# A nanobody against Nonomuraea dihydropteroate synthase, swap by swap

Target, dihydropteroate synthase from Nonomuraea (possibly just one domain): MSPALVTPGAPWEPDWVQAHTPSEAARLSAEGRTALVRLPGQLDAALAAASVFRWHGATIFVTEHTDQVGLAVEMTDCLAGRRPPALTRRGLA

Starting nanobody: QVQLVESGGGLVQTGGSLRLSCAASGRTFSIYNMGWFRQAPGKEREFVSSINRNGDLTFYANSVKGRFTISRDNAKNTVYLQMNSLKAEDTAVYYCAASSRRLYGIDHEKGYDYWGQGTQVTVSS

Predicted structure:
Amino acid sequence: MSPALVTPGAPWEPDWVQAHTPSEAARLSAEGRTALVRLPGQLDAALAAASVFRWHGATIFVTEHTDQVGLAVEMTDCLAGRRPPALTRRGLA
Amino acid sequence: QVQLVESGGGLVQTGGSLRLSCAASGRTFSIYNMGWFRQAPGKEREFVSSINRNGDLTFYANSVKGRFTISRDNAKNTVYLQMNSLKAEDTAVYYCAASSRRLYGIDHEKGYDYWGQGTQVTVSS
């Protein structure tokens, strides 16, 4: 599934499962589930978390910083190539 | 680069149905993610629904979930909003919006770069 960004007030779809750690995102992604992450409110923390979680397979990002996080997620996907990184290949957290 | 024209608005009684259409012209419709927003008199414009360029991700505001259905027909360069079980609070000008970005805030108007003129929907009791 392509990644998506929603604001903090948006309702969640029933099949979105919150990941609290990059390892949890990787596990959910490996199971074919939709991993959601709530990013920190501060921009620099949000960008860092978005990159790490996206590297591990998170797909839904909850943030007020939709423009900046969108760029970070795009960059992460570019660095990872055509496939999302697997947990066993690189630990970024 | 894309022009959007909404149609299908009108006056309908509570409990009724309407289907809004948004025709796109200009560049390739298939690269755009599409959304519907609405604005009631004296209120801020609010998100209603969105559909991504592939059609495999749809999203709905809680206030319309279960009653509204978004769909798209890329061959006809058109996005639709089927509105069932209409209520008085659905009365608003409905706007079609488009984003060419792969990643954008799907429930926020800032994520959309192109906008239609709007079509009025009035639900009478």

The site combined the target's N-terminal stretch, including a short strand around Leu5 and Val6, with a helical face carrying Asp67, Gly70, Val73 and Glu74. The nanobody's CDR3 spanned both. From CDR2, Phe59 lay against target Val6, Ala10, Pro11, Glu13 and Trp16, while framework Asn62 touched target Pro11 and framework Lys65 paired with target Glu13.

Nobody measured binding here: every structure and outcome came from computational prediction. Residues are numbered sequentially along each chain, not by an antibody scheme. Each candidate was one swap in the nanobody, compared with the current lead, meaning the best design up to that point.

## CDR3 at the helical face

With Arg102→Val, computed binding went down. The arginine had rested against target Glu74 and formed a salt bridge with it. Valine is short and uncharged, so it could not replace that pairing. The complex was too uncertain to show where the valine sat, making the lost charge a likely explanation only.

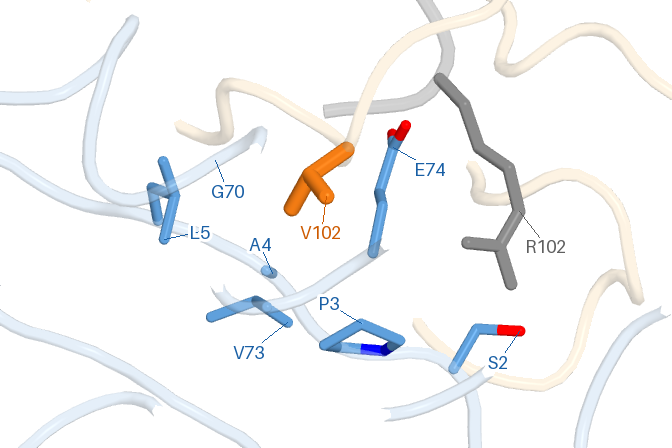
Arg102→Val near target Gly70, Val73 and Glu74, with the old side chain gray, the new one orange and target residues blue. Throughout, dashed lines are the polar contacts of just the one model drawn; the discussion ignores those that don't recur across predictions.

Arg102→Asn also had a lower predicted affinity than the starting design, and no dependable binding mode emerged. Asparagine can donate hydrogen bonds, but it lacks the reach and charge that arginine brought to target Glu74. Polarity alone was apparently not enough.

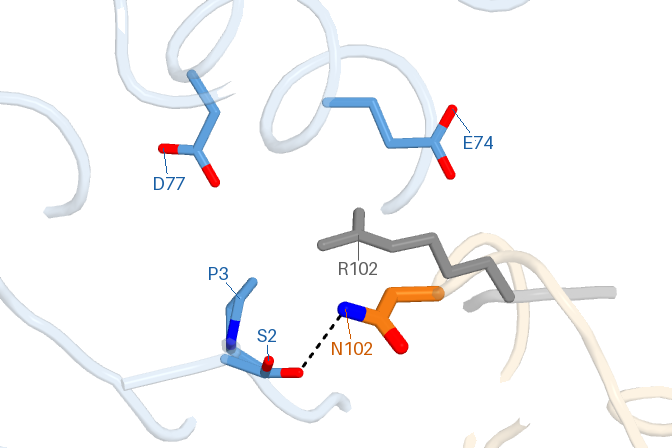
Arg102→Asn with target Glu74 and Asp77.

## CDR3 along the N-terminal strand

Asp107→Ser was predicted to destabilize the complex severely. The aspartate had hydrogen-bonded to both the backbone and side chain of target Thr7, while touching Val6 and Ala10. A short serine probably could not make both bonds, though the candidate could not be placed reliably enough to check.

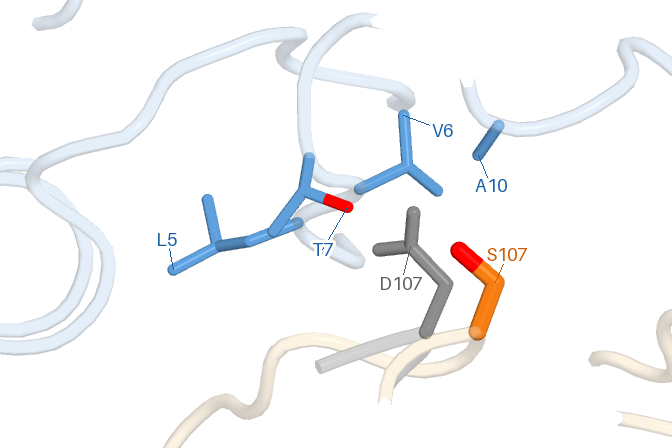
Asp107→Ser beside target Val6, Thr7 and Ala10.

Next door, Ile106→Arg sent computed binding sharply down. The isoleucine had leaned on target Val6, and its main chain had hydrogen-bonded to that of target Leu5. The new arrangement was unresolved, but a long, charged side chain would plausibly suit this hydrophobic strand poorly.

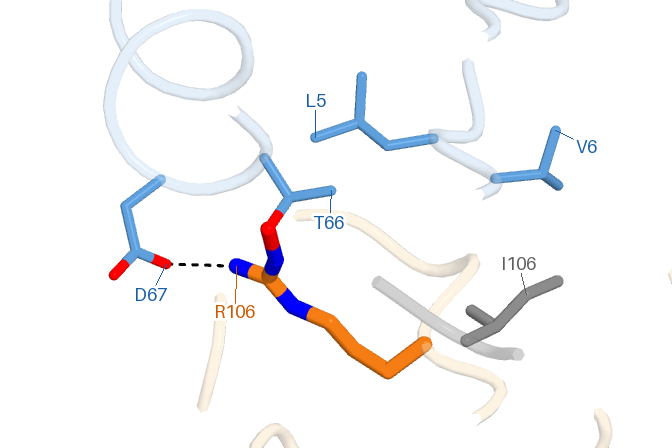
Ile106→Arg with target Leu5, Val6, Thr66 and Asp67.

His108→Thr gave a higher predicted affinity and became the current lead. Both the old and new side chains sat against target Thr7. Elsewhere, the nanobody's Arg102 stopped packing against target Glu74 but kept the salt bridge. The contacts offered no clear reason for the gain. All later candidates carried Thr108.

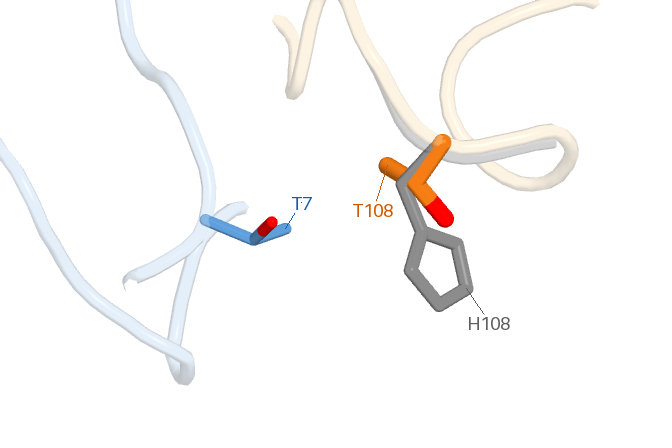
His108→Thr next to target Thr7.

On this new background, Asp107→Met lowered predicted affinity a great deal. In the current lead, the aspartate still touched target Val6 and made both hydrogen bonds to Thr7. Methionine has ample length but is a poor hydrogen-bond acceptor, which may be why no trustworthy complex was obtained.

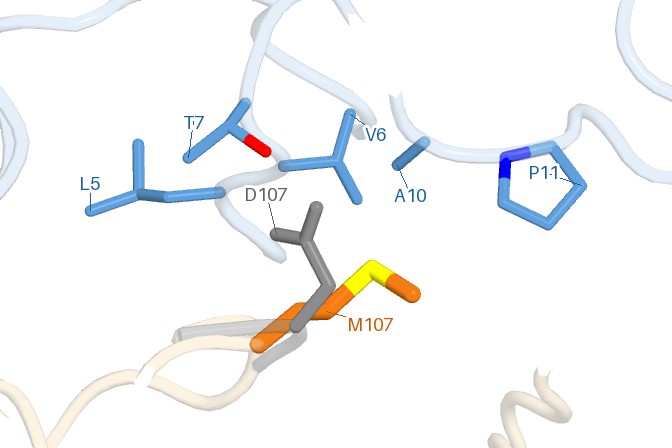
Asp107→Met near target Val6, Thr7 and Pro11.

Computed binding fell steeply with Asp107→Val too, and the docking was again uncertain. Valine is close to aspartate in size, but its side chain offers the polar groups of target Thr7 no partner. Filling the space did not seem sufficient.

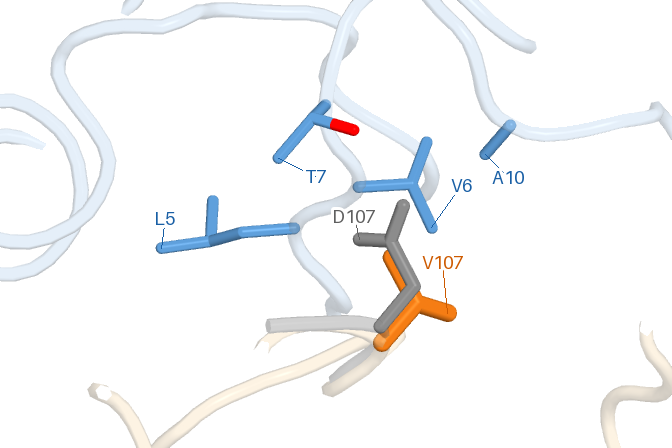
Asp107→Val, overlaid on the earlier design's pose, with target Val6, Thr7 and Ala10.

Asp107→Ser, now tested alongside Thr108, was once more predicted to destabilize the complex greatly. As before, its geometry could not be trusted. The neighboring threonine evidently did not make a hydroxyl an adequate stand-in for the carboxylate at target Thr7.

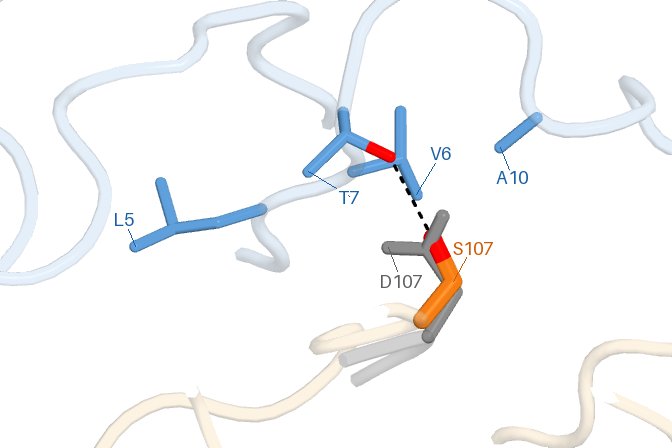
Asp107→Ser on the Thr108 background, beside target Thr7 and Ala10.

## Between strand and helix, and the CDR2 edge

Predicted affinity was lower for Leu103→Gly. Leucine had nestled among target Pro3, Gly70, Val73 and Glu74, whereas glycine only grazed Leu5, Thr66 and Gly70. The nanobody also lost the Arg102 salt bridge to target Glu74 and the Thr108 contact with target Thr7. Its Leu57 and Ile106 gained contacts with target Ile60 and Ala4, respectively, but these apparently could not make up for vacating a largely nonpolar patch.

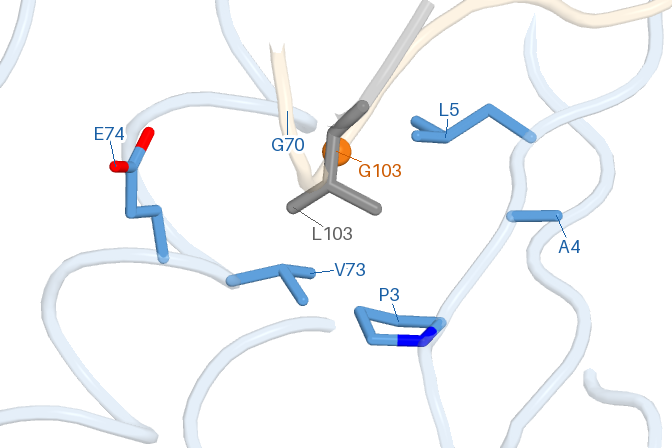
Leu103→Gly among target Pro3, Gly70, Val73 and Glu74.

In CDR2, Leu57→Ile left computed binding essentially unchanged, and the swap was not kept. Leucine had only brushed target Met1 and Ala4, and isoleucine made no consistent contact. There was probably little to lose at this edge.

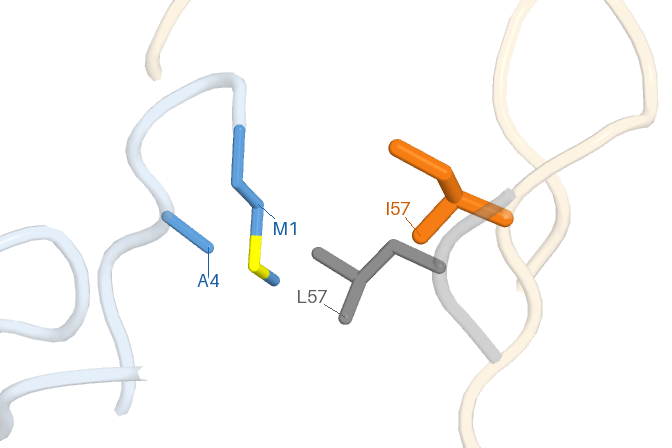
Leu57→Ile near target Met1 and Ala4.

## The CDR3 stretch from 103 to 107

Asp107→Phe was predicted to destabilize the complex by a wide margin, with no reliable placement on the target. The ring added bulk and removed the oxygens that had bonded to target Thr7. With small polar, branched, flexible and aromatic replacements all faring poorly, the aspartate's hydrogen bonds were the likeliest common factor.

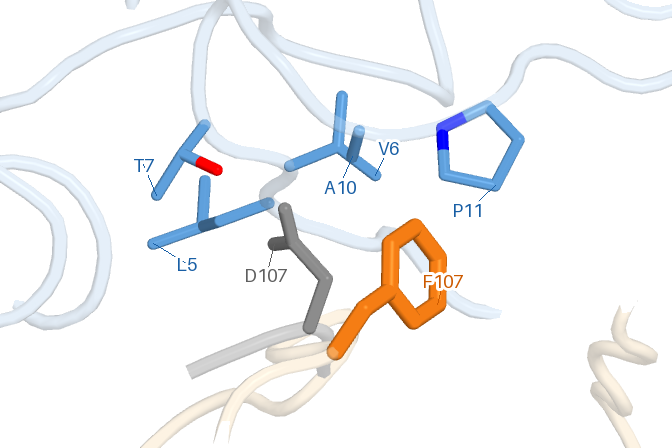
Asp107→Phe beside target Val6, Thr7, Ala10 and Pro11.

After Gly105→Leu, computed binding went far down. Glycine had made only glancing contact with target Leu5 and Thr66, and leucine pressed against both. Other contacts appeared too, from nanobody Asn54, Leu103 and Tyr104 to target Ser2, Leu5 and Ala4, respectively. However, Leu103 came away from target Val73 and Glu74, and Arg102 lost its salt bridge. The extra bulk seemed to pry the loop off the helix.

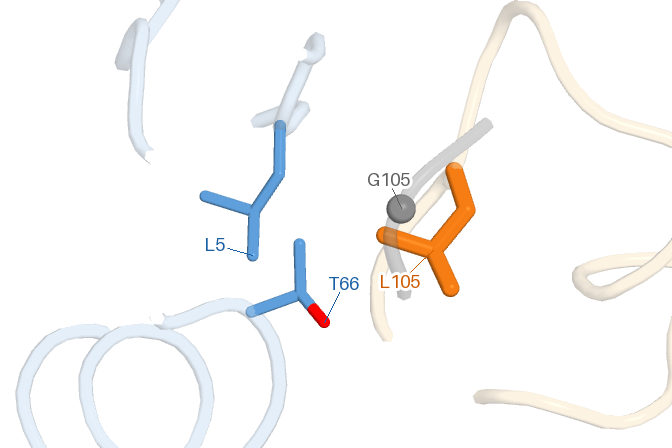
Gly105→Leu with target Leu5 and Thr66.

Ile106→Thr had a much lower predicted affinity. Threonine kept isoleucine's branching but barely reached target Leu5, and both the main-chain hydrogen bond and the contact with target Val6 disappeared. Nanobody Arg102 settled back against target Glu74, to little avail. Together with the arginine result, this suggested that a hydrophobic side chain here helped hold the two backbones together.

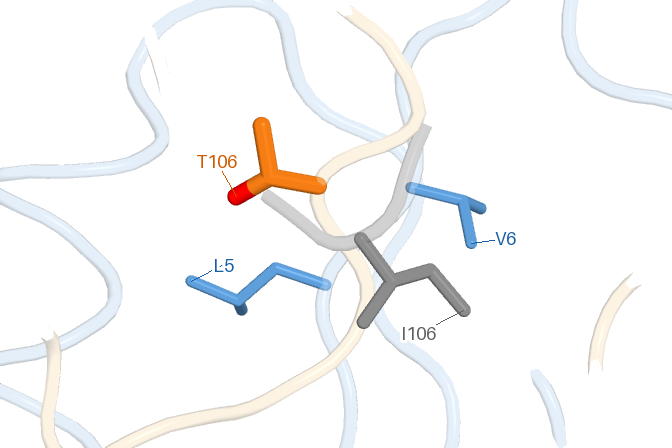
Ile106→Thr alongside target Leu5 and Val6.

The Leu103→Glu candidate was predicted to destabilize the complex. Glutamate kept all of leucine's target neighbors and added Leu5, while nanobody Ile106 picked up target Ala4. But the new negative charge sat close to target Glu74 and Asp77, and the Arg102 salt bridge was lost. Repulsion probably outweighed the added packing.

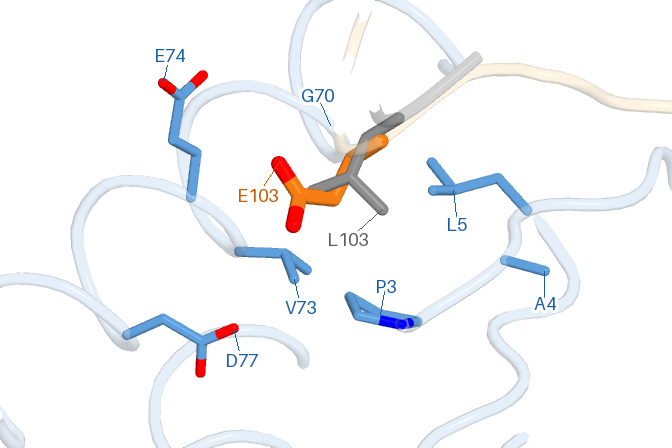
Leu103→Glu near target Pro3, Val73, Glu74 and Asp77.

Computed binding went up with Tyr104→Ile, which was carried forward in the current lead. Old and new residues alike just skimmed target Leu5, and the only gain was a hydrogen bond from nanobody Asn54 to target Ser2. Isoleucine favors extended backbones and may have helped the loop settle, but the local contacts did not explain the result.

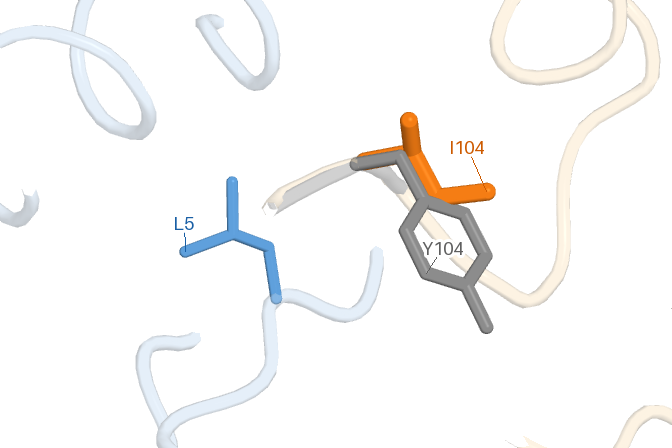
Tyr104→Ile next to target Leu5.

## CDR3 beside the helix, and CDR2 at the N-terminus

Arg102→Gln made predicted affinity much lower. In the current lead, the arginine lay against target Glu74 and Arg83 and formed its salt bridge with Asp77, despite the like charge of Arg83 nearby. Glutamine touched and hydrogen-bonded to Arg83 but engaged neither acid. Nanobody Lys65 also gained a hydrogen bond to the backbone of target Trp12. As with valine and asparagine, losing the positive charge was the likely cost.

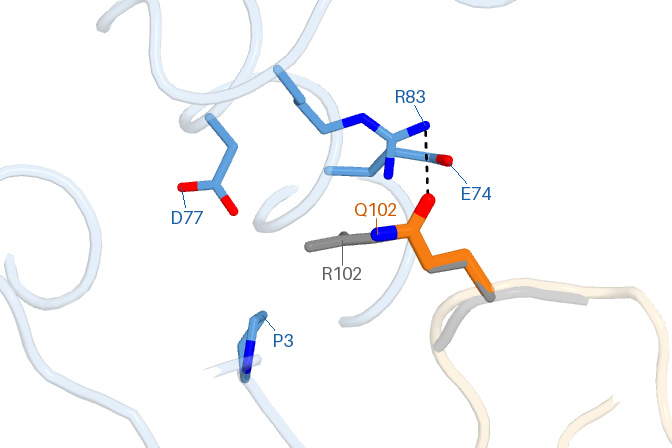
Arg102→Gln with target Glu74, Asp77 and Arg83.

Gly105→Gln was predicted to destabilize the complex markedly. Where glycine had hardly touched, glutamine packed against target Leu5 and Thr66 and hydrogen-bonded to Thr66 and Asp67. Nanobody Leu57, Leu103 and Ile104 gained contacts with target Ser2, Leu5 and Ala4, respectively. Yet nanobody Phe59 lost its hold on target Val6, Ala10 and Pro11. Both side chains tried at 105 thus added local contacts while disrupting others, suggesting that the loop needed glycine's small size or backbone freedom.

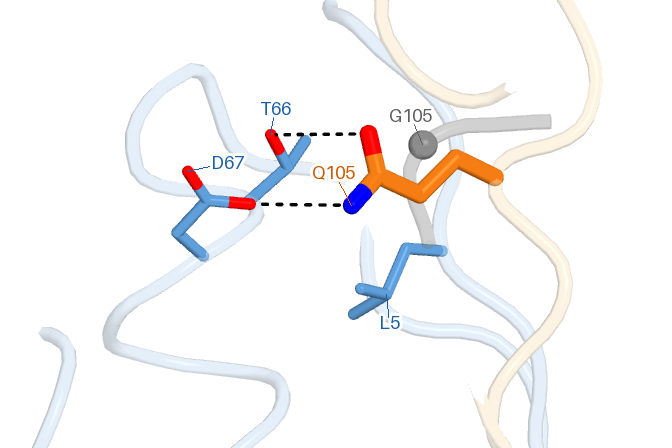
Gly105→Gln with target Leu5, Thr66 and Asp67.

With Leu103→Val, computed binding went up substantially, and this candidate became the current lead. Valine retained target Pro3, Gly70, Val73 and Glu74 and also reached Leu5. Nanobody Ile104 formed a main-chain hydrogen bond with target Leu5, and Ile106 gained target Ala4. The shorter side chain plausibly let CDR3 lie closer to the strand while still filling the patch that glycine had left empty, and without glutamate's charge.

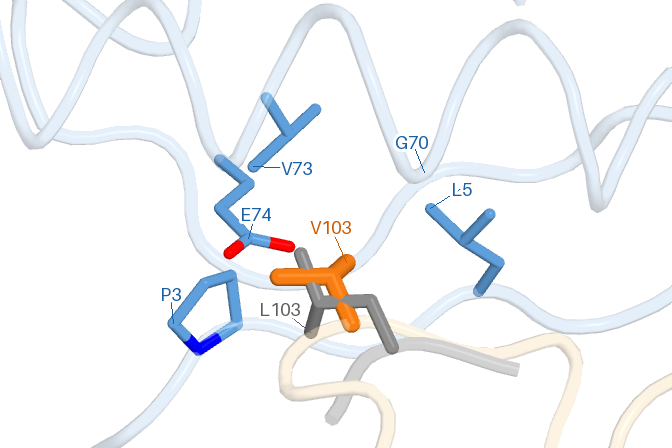
Leu103→Val among target Pro3, Leu5, Gly70, Val73 and Glu74.

In CDR2, Asn52→His brought a far lower predicted affinity. Asparagine had lightly touched target Ser2, whereas histidine packed against Ser2 and Ala4. The ring may have crowded the target's N-terminus, but no lost contact accounted for the drop.

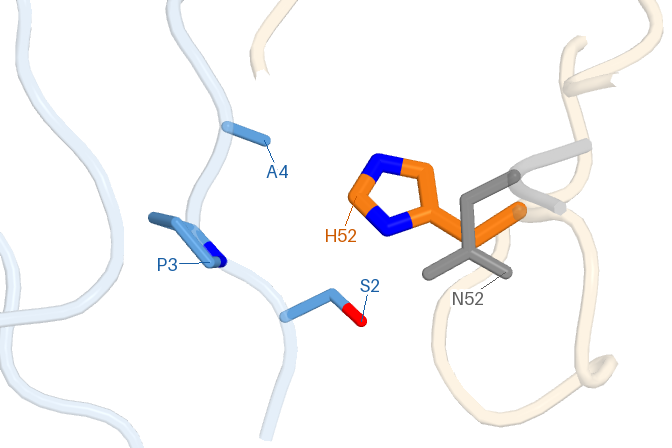
Asn52→His near target Ser2, Pro3 and Ala4.

## The assembled interface

The best design combined His108→Thr, Tyr104→Ile and Leu103→Val. Its predicted affinity was far higher than that of the starting nanobody, and its interface was modelled with confidence.

Its sequence: QVQLVESGGGLVQTGGSLRLSCAASGRTFSIYNMGWFRQAPGKEREFVSSINRNGDLTFYANSVKGRFTISRDNAKNTVYLQMNSLKAEDTAVYYCAASSRRVIGIDTEKGYDYWGQGTQVTVSS

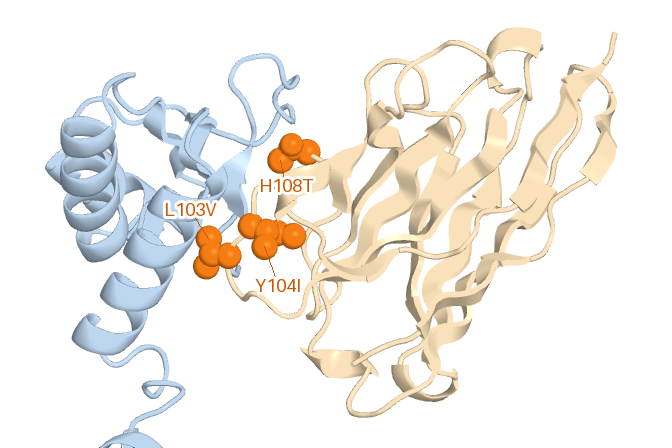
The whole final complex, with the target pale blue, the nanobody pale orange and side chains that differ from the start as orange spheres.

## What this target wants from a binder

Along the target's strand, the predictions favored a closely fitted CDR3. Nanobody Ile104 and Ile106 both made main-chain hydrogen bonds to target Leu5, with the hydrophobic side chain of 106 against Ala4 and Val6. Between them, position 105 did best as glycine. Position 107 called for aspartate to bond with target Thr7, and threonine was preferred to histidine at 108.

At the helix, the predictions favored a compact hydrophobic residue at nanobody position 103 and arginine at 102, within reach of target Glu74 or Asp77. The nanobody's Arg101 and Lys65 salt bridges, to target Asp67 and Glu13, and its Phe59 packing persisted in the best design, although those positions were never varied.

The swaps to avoid, by these predictions, were a neutral residue at 102, glycine or an acid at 103, bulk at 105, a polar or charged residue at 106, any of the tested replacements for Asp107, and histidine at 52. Extra contacts alone were a poor guide, since several candidates gained them while computed binding went down.